Side-chain changes in a nanobody designed against mRNA interferase

The target is mRNA interferase: MYRGEVWLVNLDPTVGTEISKKRPCIIVNDDAIGILPLKVIVPVTDWKERYAVRPWMVRLEPSTENSLAKVSGVDTFQIRSVSETRLVRKLGQISDSEMQLICQALAVVLNISHPIY

The starting binder is a nanobody, numbered sequentially along its chain: DVQLVESGGGLVQAGGSLRLSCAASGFTFSLQAMYWGRQAPGKGREWVSGISANSRLTYYASSVKGRFTISRDNAKNTLYLQMNNLKPEDTALYYCATLDLRYPGSEDEKVYWGQGTQVTVSS

Folding the sequences together gives this model.
Amino acid sequence: MYRGEVWLVNLDPTVGTEISKKRPCIIVNDDAIGILPLKVIVPVTDWKERYAVRPWMVRLEPSTENSLAKVSGVDTFQIRSVSETRLVRKLGQISDSEMQLICQALAVVLNISHPIY
Amino acid sequence: DVQLVESGGGLVQAGGSLRLSCAASGFTFSLQAMYWGRQAPGKGREWVSGISANSRLTYYASSVKGRFTISRDNAKNTLYLQMNNLKPEDTALYYCATLDLRYPGSEDEKVYWGQGTQVTVSS
């Protein structure tokens, strides 16, 4: 289980407005952080045109590498730390450019400024 | 109560322009994405355009891109749609909308629609 992999994840049970069901999710945590039995994931849903004005939604095109069946939205506002036992099976891998878009959206969600060099 | 009141519709010749307005109340307008939808006679309702709360992101249906411009004035709680180079295919009842994003999943989003304003484009 590595950063950038797309996995089917069981998100249930949930509370309130938390995104639910079994869904494709993308692992976004750094691989080098440690060996905790946890992954930080962002869930994937079907793309809707109304998501285009949501700064936390990232549009992904389907590809053979990412194994998405259709145009999809990555909901970075639904970022979640989950037990590895929630990860059912690997579906694919996103590209570095796709991960960069997700990280840009996460920076907006988390109010992260540019790094100081 | 959420209230959305559209105005500025009418009859116009093909190639003409109209500017639609939507007066919003009953919610914090400056924190909500806003949308225009339309429904042509005998057809389902479709999304036309959307704008983020701070106006930095916009969306246009492919059929209107380059001809229509969405904007908002958060000080006046008003949404706008500038429609240029109108075509007979643009004839529809135009609706202002916002969404309740407090959802257990994306399928449970509630849409608040206005009453609509009629746009008729004659050839």

Every structure and binding outcome here is a computed prediction, and none has been measured.

The first candidate makes the change L57->I in CDR2 of the starting binder, our initial template. The leucine rests against target V53 and P55. Predicted affinity falls sharply, and the binder can no longer be placed reliably. Isoleucine is just as hydrophobic but branches closer to the backbone, so this patch probably selects for shape.

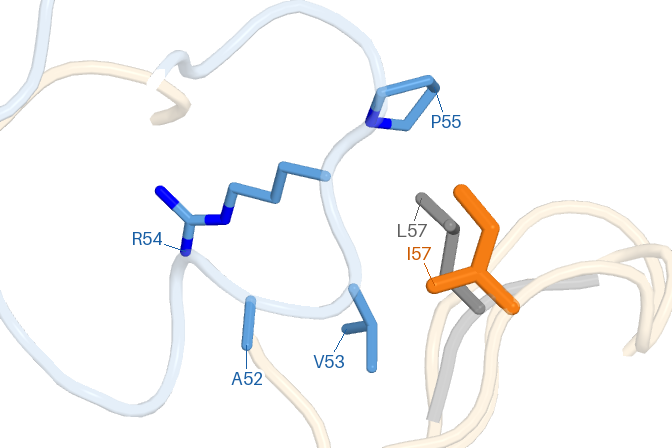
Binder change L57->I beside target V53 and P55, with the old side chain in gray, the new one in orange and target residues in blue. In every panel, a dashed line is a polar contact in that particular model; the discussion ignores those that don't recur across predictions.

Y59->H alters a CDR2 tyrosine that lies against target E49 and A52. The change is predicted to be harmless, with no real gain, and the template stays. Histidine keeps the contact with A52 and hydrogen-bonds to E49, which may make up for its smaller ring.

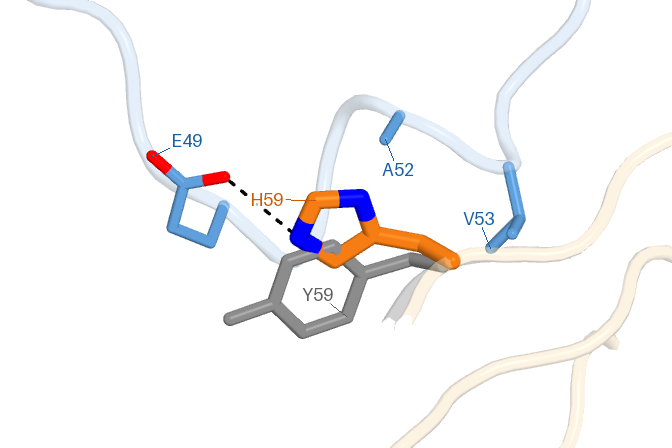
Binder change Y59->H with target E49, A52 and V53.

L57->W returns to the binder leucine that covers target V53 and P55. This candidate comes out far behind in the prediction. It has no dependable bound structure, but the bulky indole plausibly cannot fit where leucine sits.

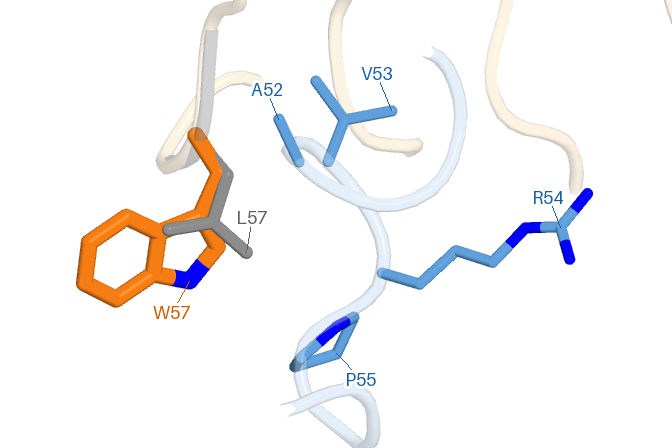
L57->W laid onto the template's pose, near target V53 and P55.

T58->V changes the next CDR2 residue, which only grazes target V53. Predicted affinity holds about steady, and the template keeps its threonine. Valine grazes V53 too, suggesting that the threonine hydroxyl contributes little.

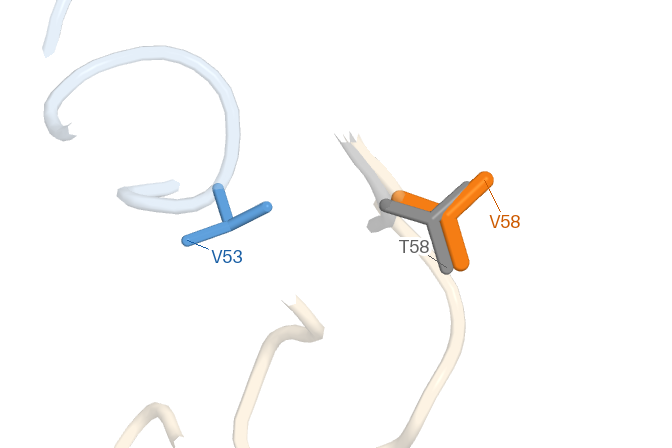
Binder change T58->V next to target V53.

In CDR3, L101->Q replaces a leucine that leans on target W56. The change is expected to hurt. The binder's placement becomes uncertain, perhaps because this template relies on leucine to cover the tryptophan, a job that polar glutamine does less well.

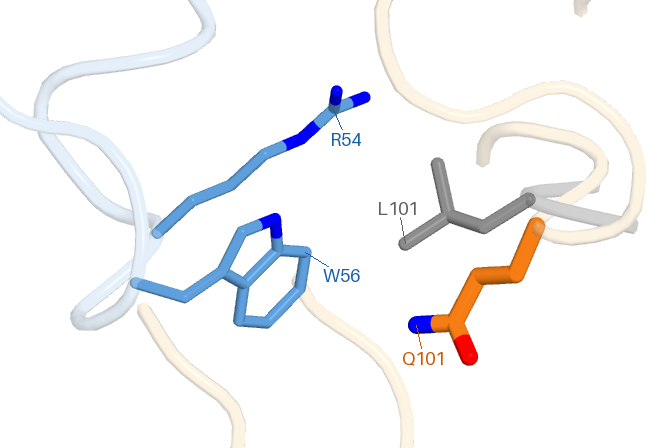
Binder change L101->Q with target R54 and W56.

S106->K puts a long, positive side chain in place of a CDR3 serine that brushes target R50. The candidate comes out about level in the prediction and is not adopted. Lysine makes no lasting contact with the target, so its charge can probably stay in solvent.

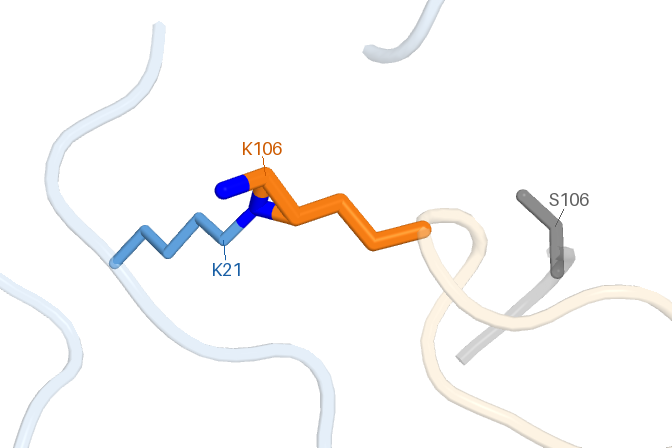
S106->K near target K21, with the old binder laid onto the new pose.

E107->Q removes the charge from a CDR3 glutamate that forms a salt bridge with target K21. Predicted affinity hardly moves, and the template is unchanged. Glutamine gives up the bridge and only skims target I19. Salt bridges that compete with water often add little net stability, which may be the case here.

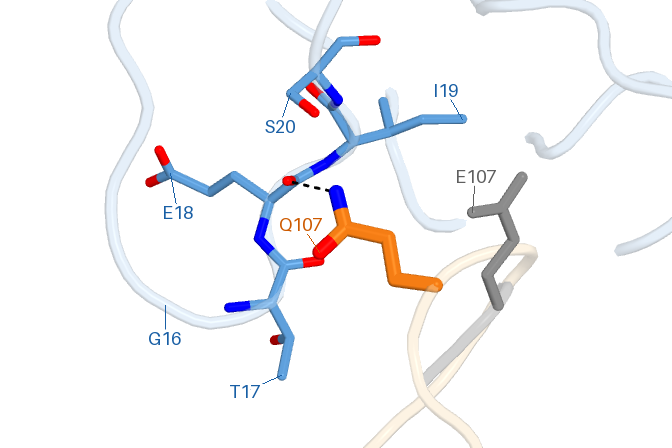
E107->Q by the target stretch from G16 to S20, with the old binder laid onto the new pose.

L101->W swaps the binder leucine on target W56 for a large aromatic. It is predicted to be very harmful, and no clear binding arrangement emerges. Hydrophobicity alone seems insufficient, and the larger ring may crowd the surface that leucine fits.

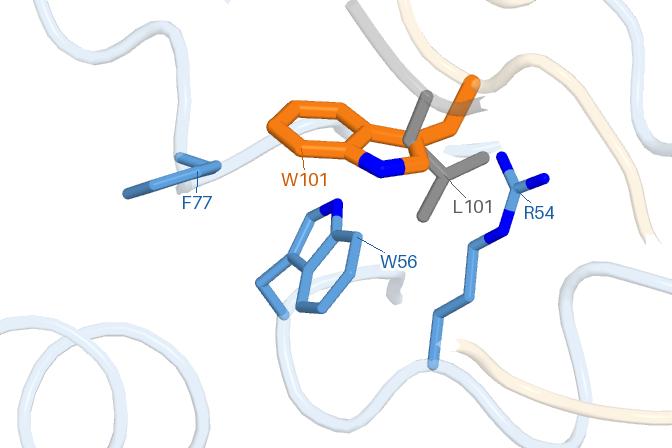
Binder change L101->W with target R54, W56 and F77.

P104->K changes a CDR3 proline in faint contact with target T17. Predicted affinity falls. The modelled complex is too uncertain to show why, although a positive charge may be unwelcome on a face that carries target K21, R50 and R54.

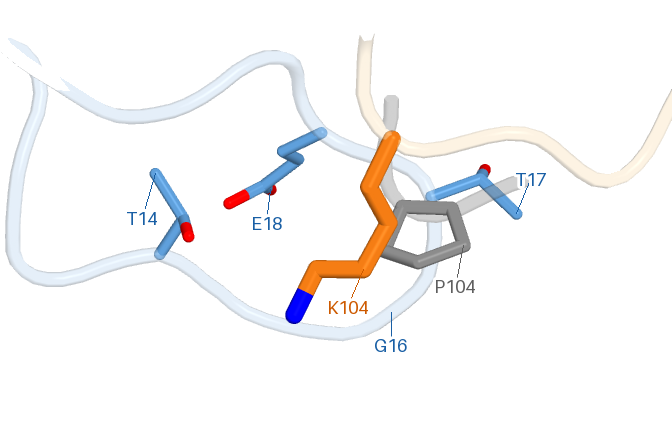
Binder change P104->K near target T14, G16, T17 and E18.

Back in CDR2, L57->Y substitutes tyrosine for the leucine against target V53 and P55. This is expected to reduce affinity greatly. The binder again lacks a settled position, and a flat, rigid ring probably matches this small patch poorly.

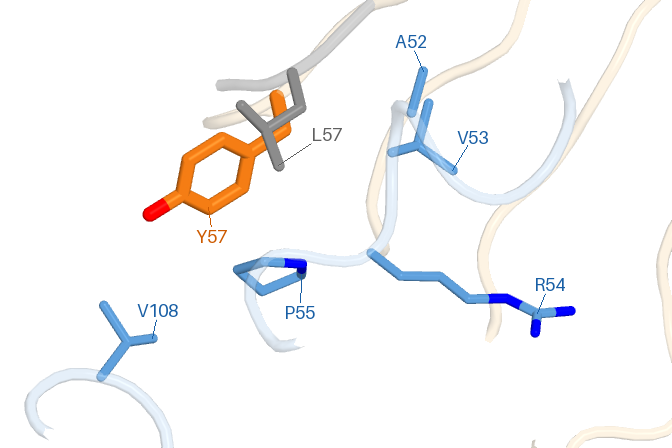
Binder change L57->Y with target V53, P55 and V108.

P104->Y puts tyrosine in place of the CDR3 proline that lightly touches target T17. The candidate comes out ahead in the prediction and becomes the template. Y104 hydrogen-bonds to target W56 and D75 and lies against both, as well as target Q78, while binder L101 loses its hold on W56. Tyrosine offers a broad ring and a polar hydroxyl, a pairing that likely suits this partly aromatic, partly polar site.

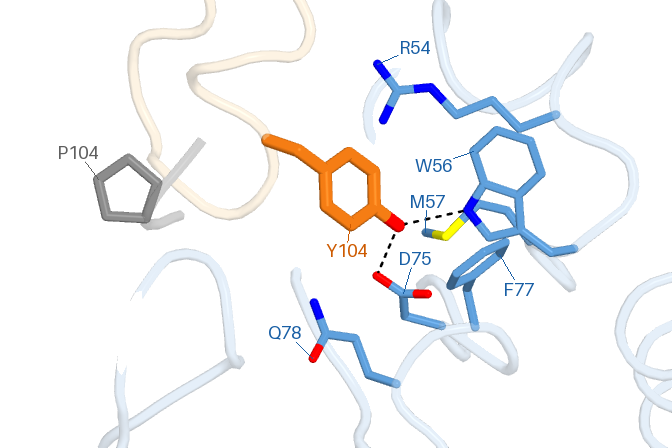
P104->Y among target W56, D75 and Q78, with the old binder laid onto the new pose.

On the template carrying Y104, L57->E places an acid where the binder's leucine meets target V53 and P55. Predicted affinity drops steeply, with no trustworthy complex to inspect. Burying a carboxylate against nonpolar side chains would strip away its water without supplying a partner, a likely source of the penalty.

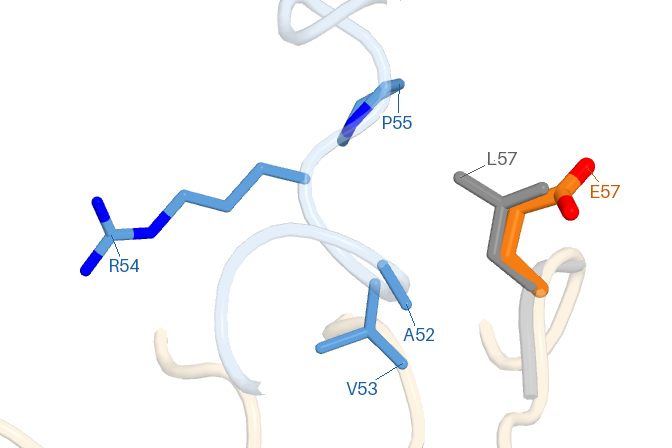
L57->E laid onto the template's pose, beside target V53 and P55.

T58->V is now tried alongside Y104, with the binder's threonine still at the fringe of target V53. It is expected neither to help nor to hurt, and is not carried forward. Valine makes the same marginal contact, as one might anticipate from its similar size and shape.

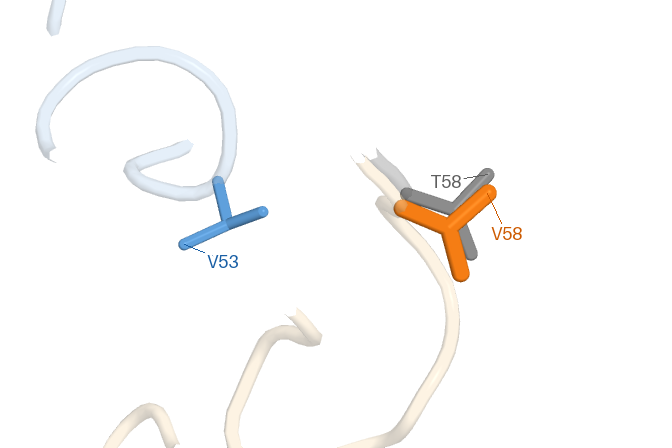
Binder change T58->V and target V53.

L101->N shortens the CDR3 leucine, which now only brushes target R54, and makes it polar. Predicted affinity rises, and N101 joins Y104 in the template. Asparagine has no persistent target contact, though binder Y59 gains a hydrogen bond to target E49, so the local contacts do not explain the gain. Why might an amide be favored now when glutamine was not? With Y104 covering target W56, leucine may no longer be needed. Both the side chain and the template differ between those candidates, however, so this remains an inference.

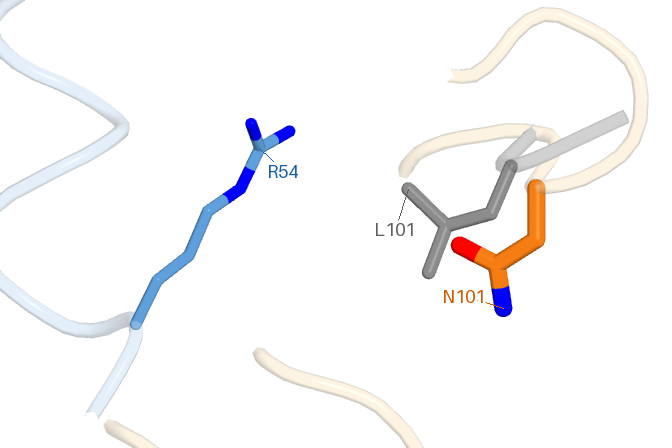
Binder change L101->N near target R54.

R102->L exchanges a CDR3 arginine, in glancing contact with target T17, for a hydrophobic residue. The change is expected to hurt badly. Leucine still skims T17, but binder Y104 trades its packing against target D75 for target F77, and binder E109 stops packing against target R50. The arginine may therefore help arrange the loop for its neighbors.

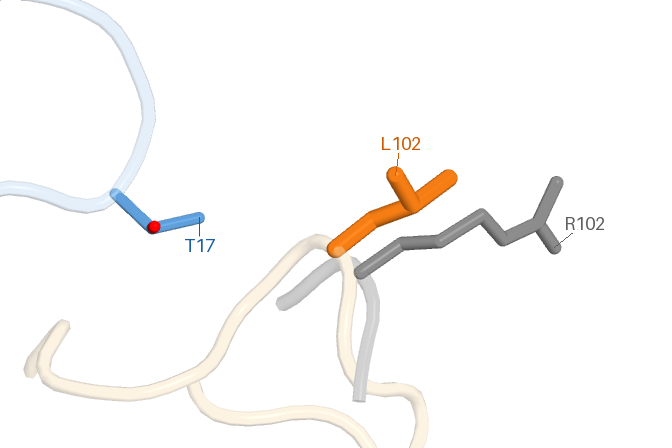
Binder change R102->L beside target T17.

E109->D trims a CDR3 glutamate that lies along target R50 and forms salt bridges with target R50 and R54. The candidate falls far behind in the prediction, and its bound position is unresolved. Because the charge is preserved, reach is the likely problem: aspartate is a methylene shorter and may be unable to engage the arginines from here.

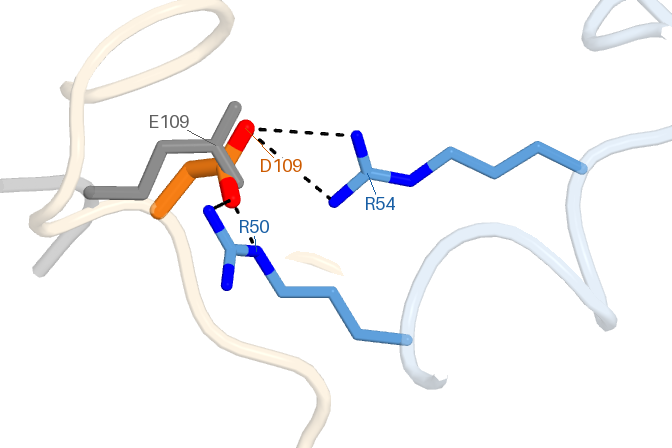
Binder change E109->D with target R50 and R54.

N54->D adds a negative charge at a binder CDR2 position that has no consistent contact with the target. It is predicted to be strongly harmful. No reliable complex results, and the contacts offer no explanation, though an effect on the shape of CDR2 is possible.

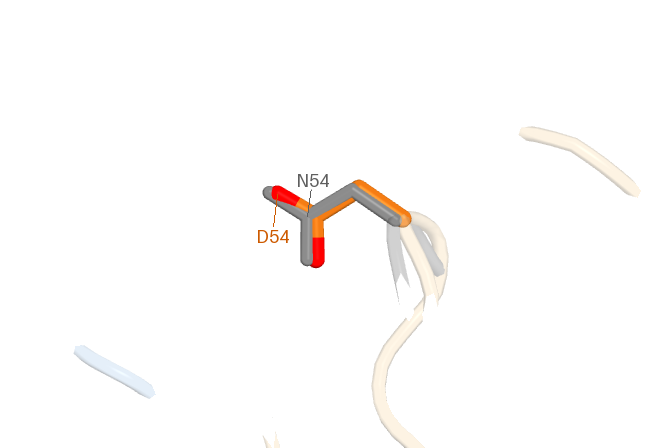
Binder change N54->D laid onto the template's pose, with no target residue close enough to draw.

L99->D introduces an acid near the start of CDR3, where leucine presses against target R50. This is expected to enhance affinity, and D99 enters the template. The aspartate forms salt bridges with target R50 and R54. Around it, binder framework residue W47 now meets R50, while binder E109 exchanges its packing against R50 for a backbone hydrogen bond to that residue and contact with target Y51. Binder Y35 loses its hydrogen bond to the R50 backbone. Better charge pairing with the arginines probably outweighs these losses.

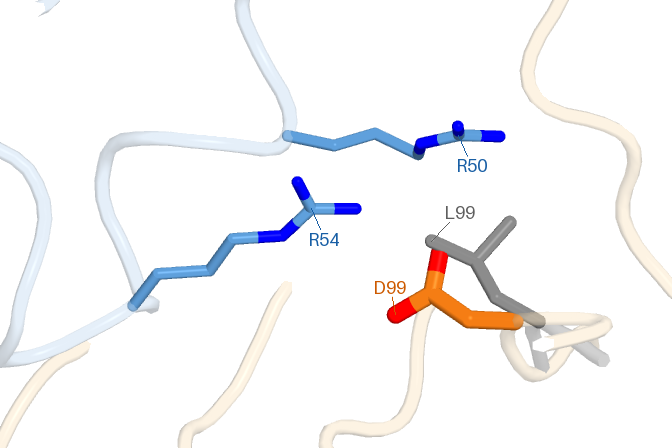
Binder change L99->D with target R50 and R54.

R102->E reverses the charge of the CDR3 arginine that just reaches target T17. Predicted affinity falls a long way, so the template keeps R102. Glutamate touches T17 just as lightly, and binder E109 loses its backbone hydrogen bond to target R50. As with leucine at this position, the disturbance appears elsewhere in the loop, which suggests that arginine supports the conformation of CDR3.

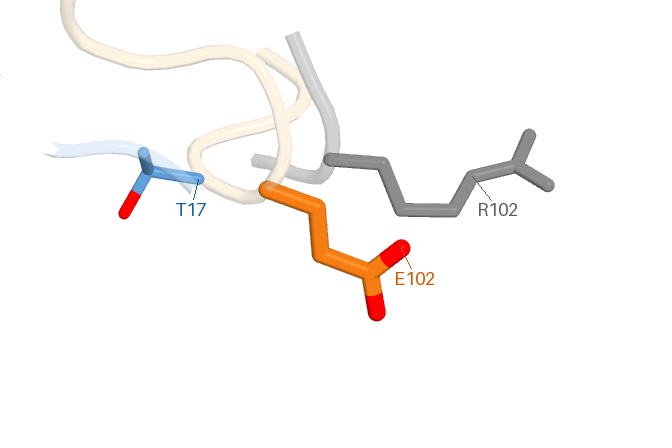
Binder change R102->E beside target T17.

The best design of the series carries L99->D/L101->N/P104->Y. It comes out far ahead of the starting binder in the prediction, with a confidently modelled interface. Its sequence is: DVQLVESGGGLVQAGGSLRLSCAASGFTFSLQAMYWGRQAPGKGREWVSGISANSRLTYYASSVKGRFTISRDNAKNTLYLQMNNLKPEDTALYYCATDDNRYYGSEDEKVYWGQGTQVTVSS

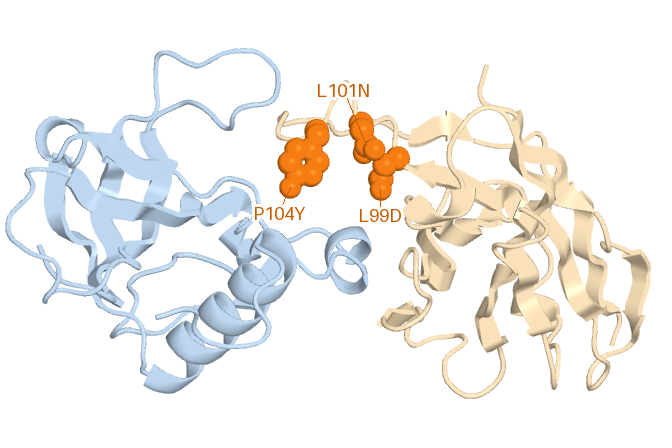
The whole final complex, with the target in pale blue, the binder in pale orange and the side chains that differ from the start as orange spheres.

Against this target, the predictions favor acidic side chains placed to meet target R50 and R54. Binder D99 and E109 fill that role, and position 109 appears to need the full length of glutamate. They also favor tyrosine at binder position 104, where it hydrogen-bonds to target W56 and D75 and nestles among those residues and target T17, R54 and Q78. With that tyrosine present, asparagine is preferred to leucine at binder position 101. In CDR2, leucine at position 57 suits target V53 and P55 better than any alternative tried. The rest of the modelled interface comes from binder Y35, W47 and V111 on target R50, binder Y35 and S52 on target V53, and binder Y59 on target E49 and A52.

The changes to avoid in the binder, on these predictions, are beta-branched, aromatic or acidic residues at 57, lysine at 104, and glutamine or tryptophan at 101 while that position covers target W56. Binder R102 and N54 are best retained even though they have little or no contact with the target, and an acid at either is strongly disfavored, so negative charge seems useful only where it is well placed. There is more latitude at binder positions 58, 59, 106 and 107, where the changes tried leave predicted affinity about the same, even when the salt bridge to target K21 is lost.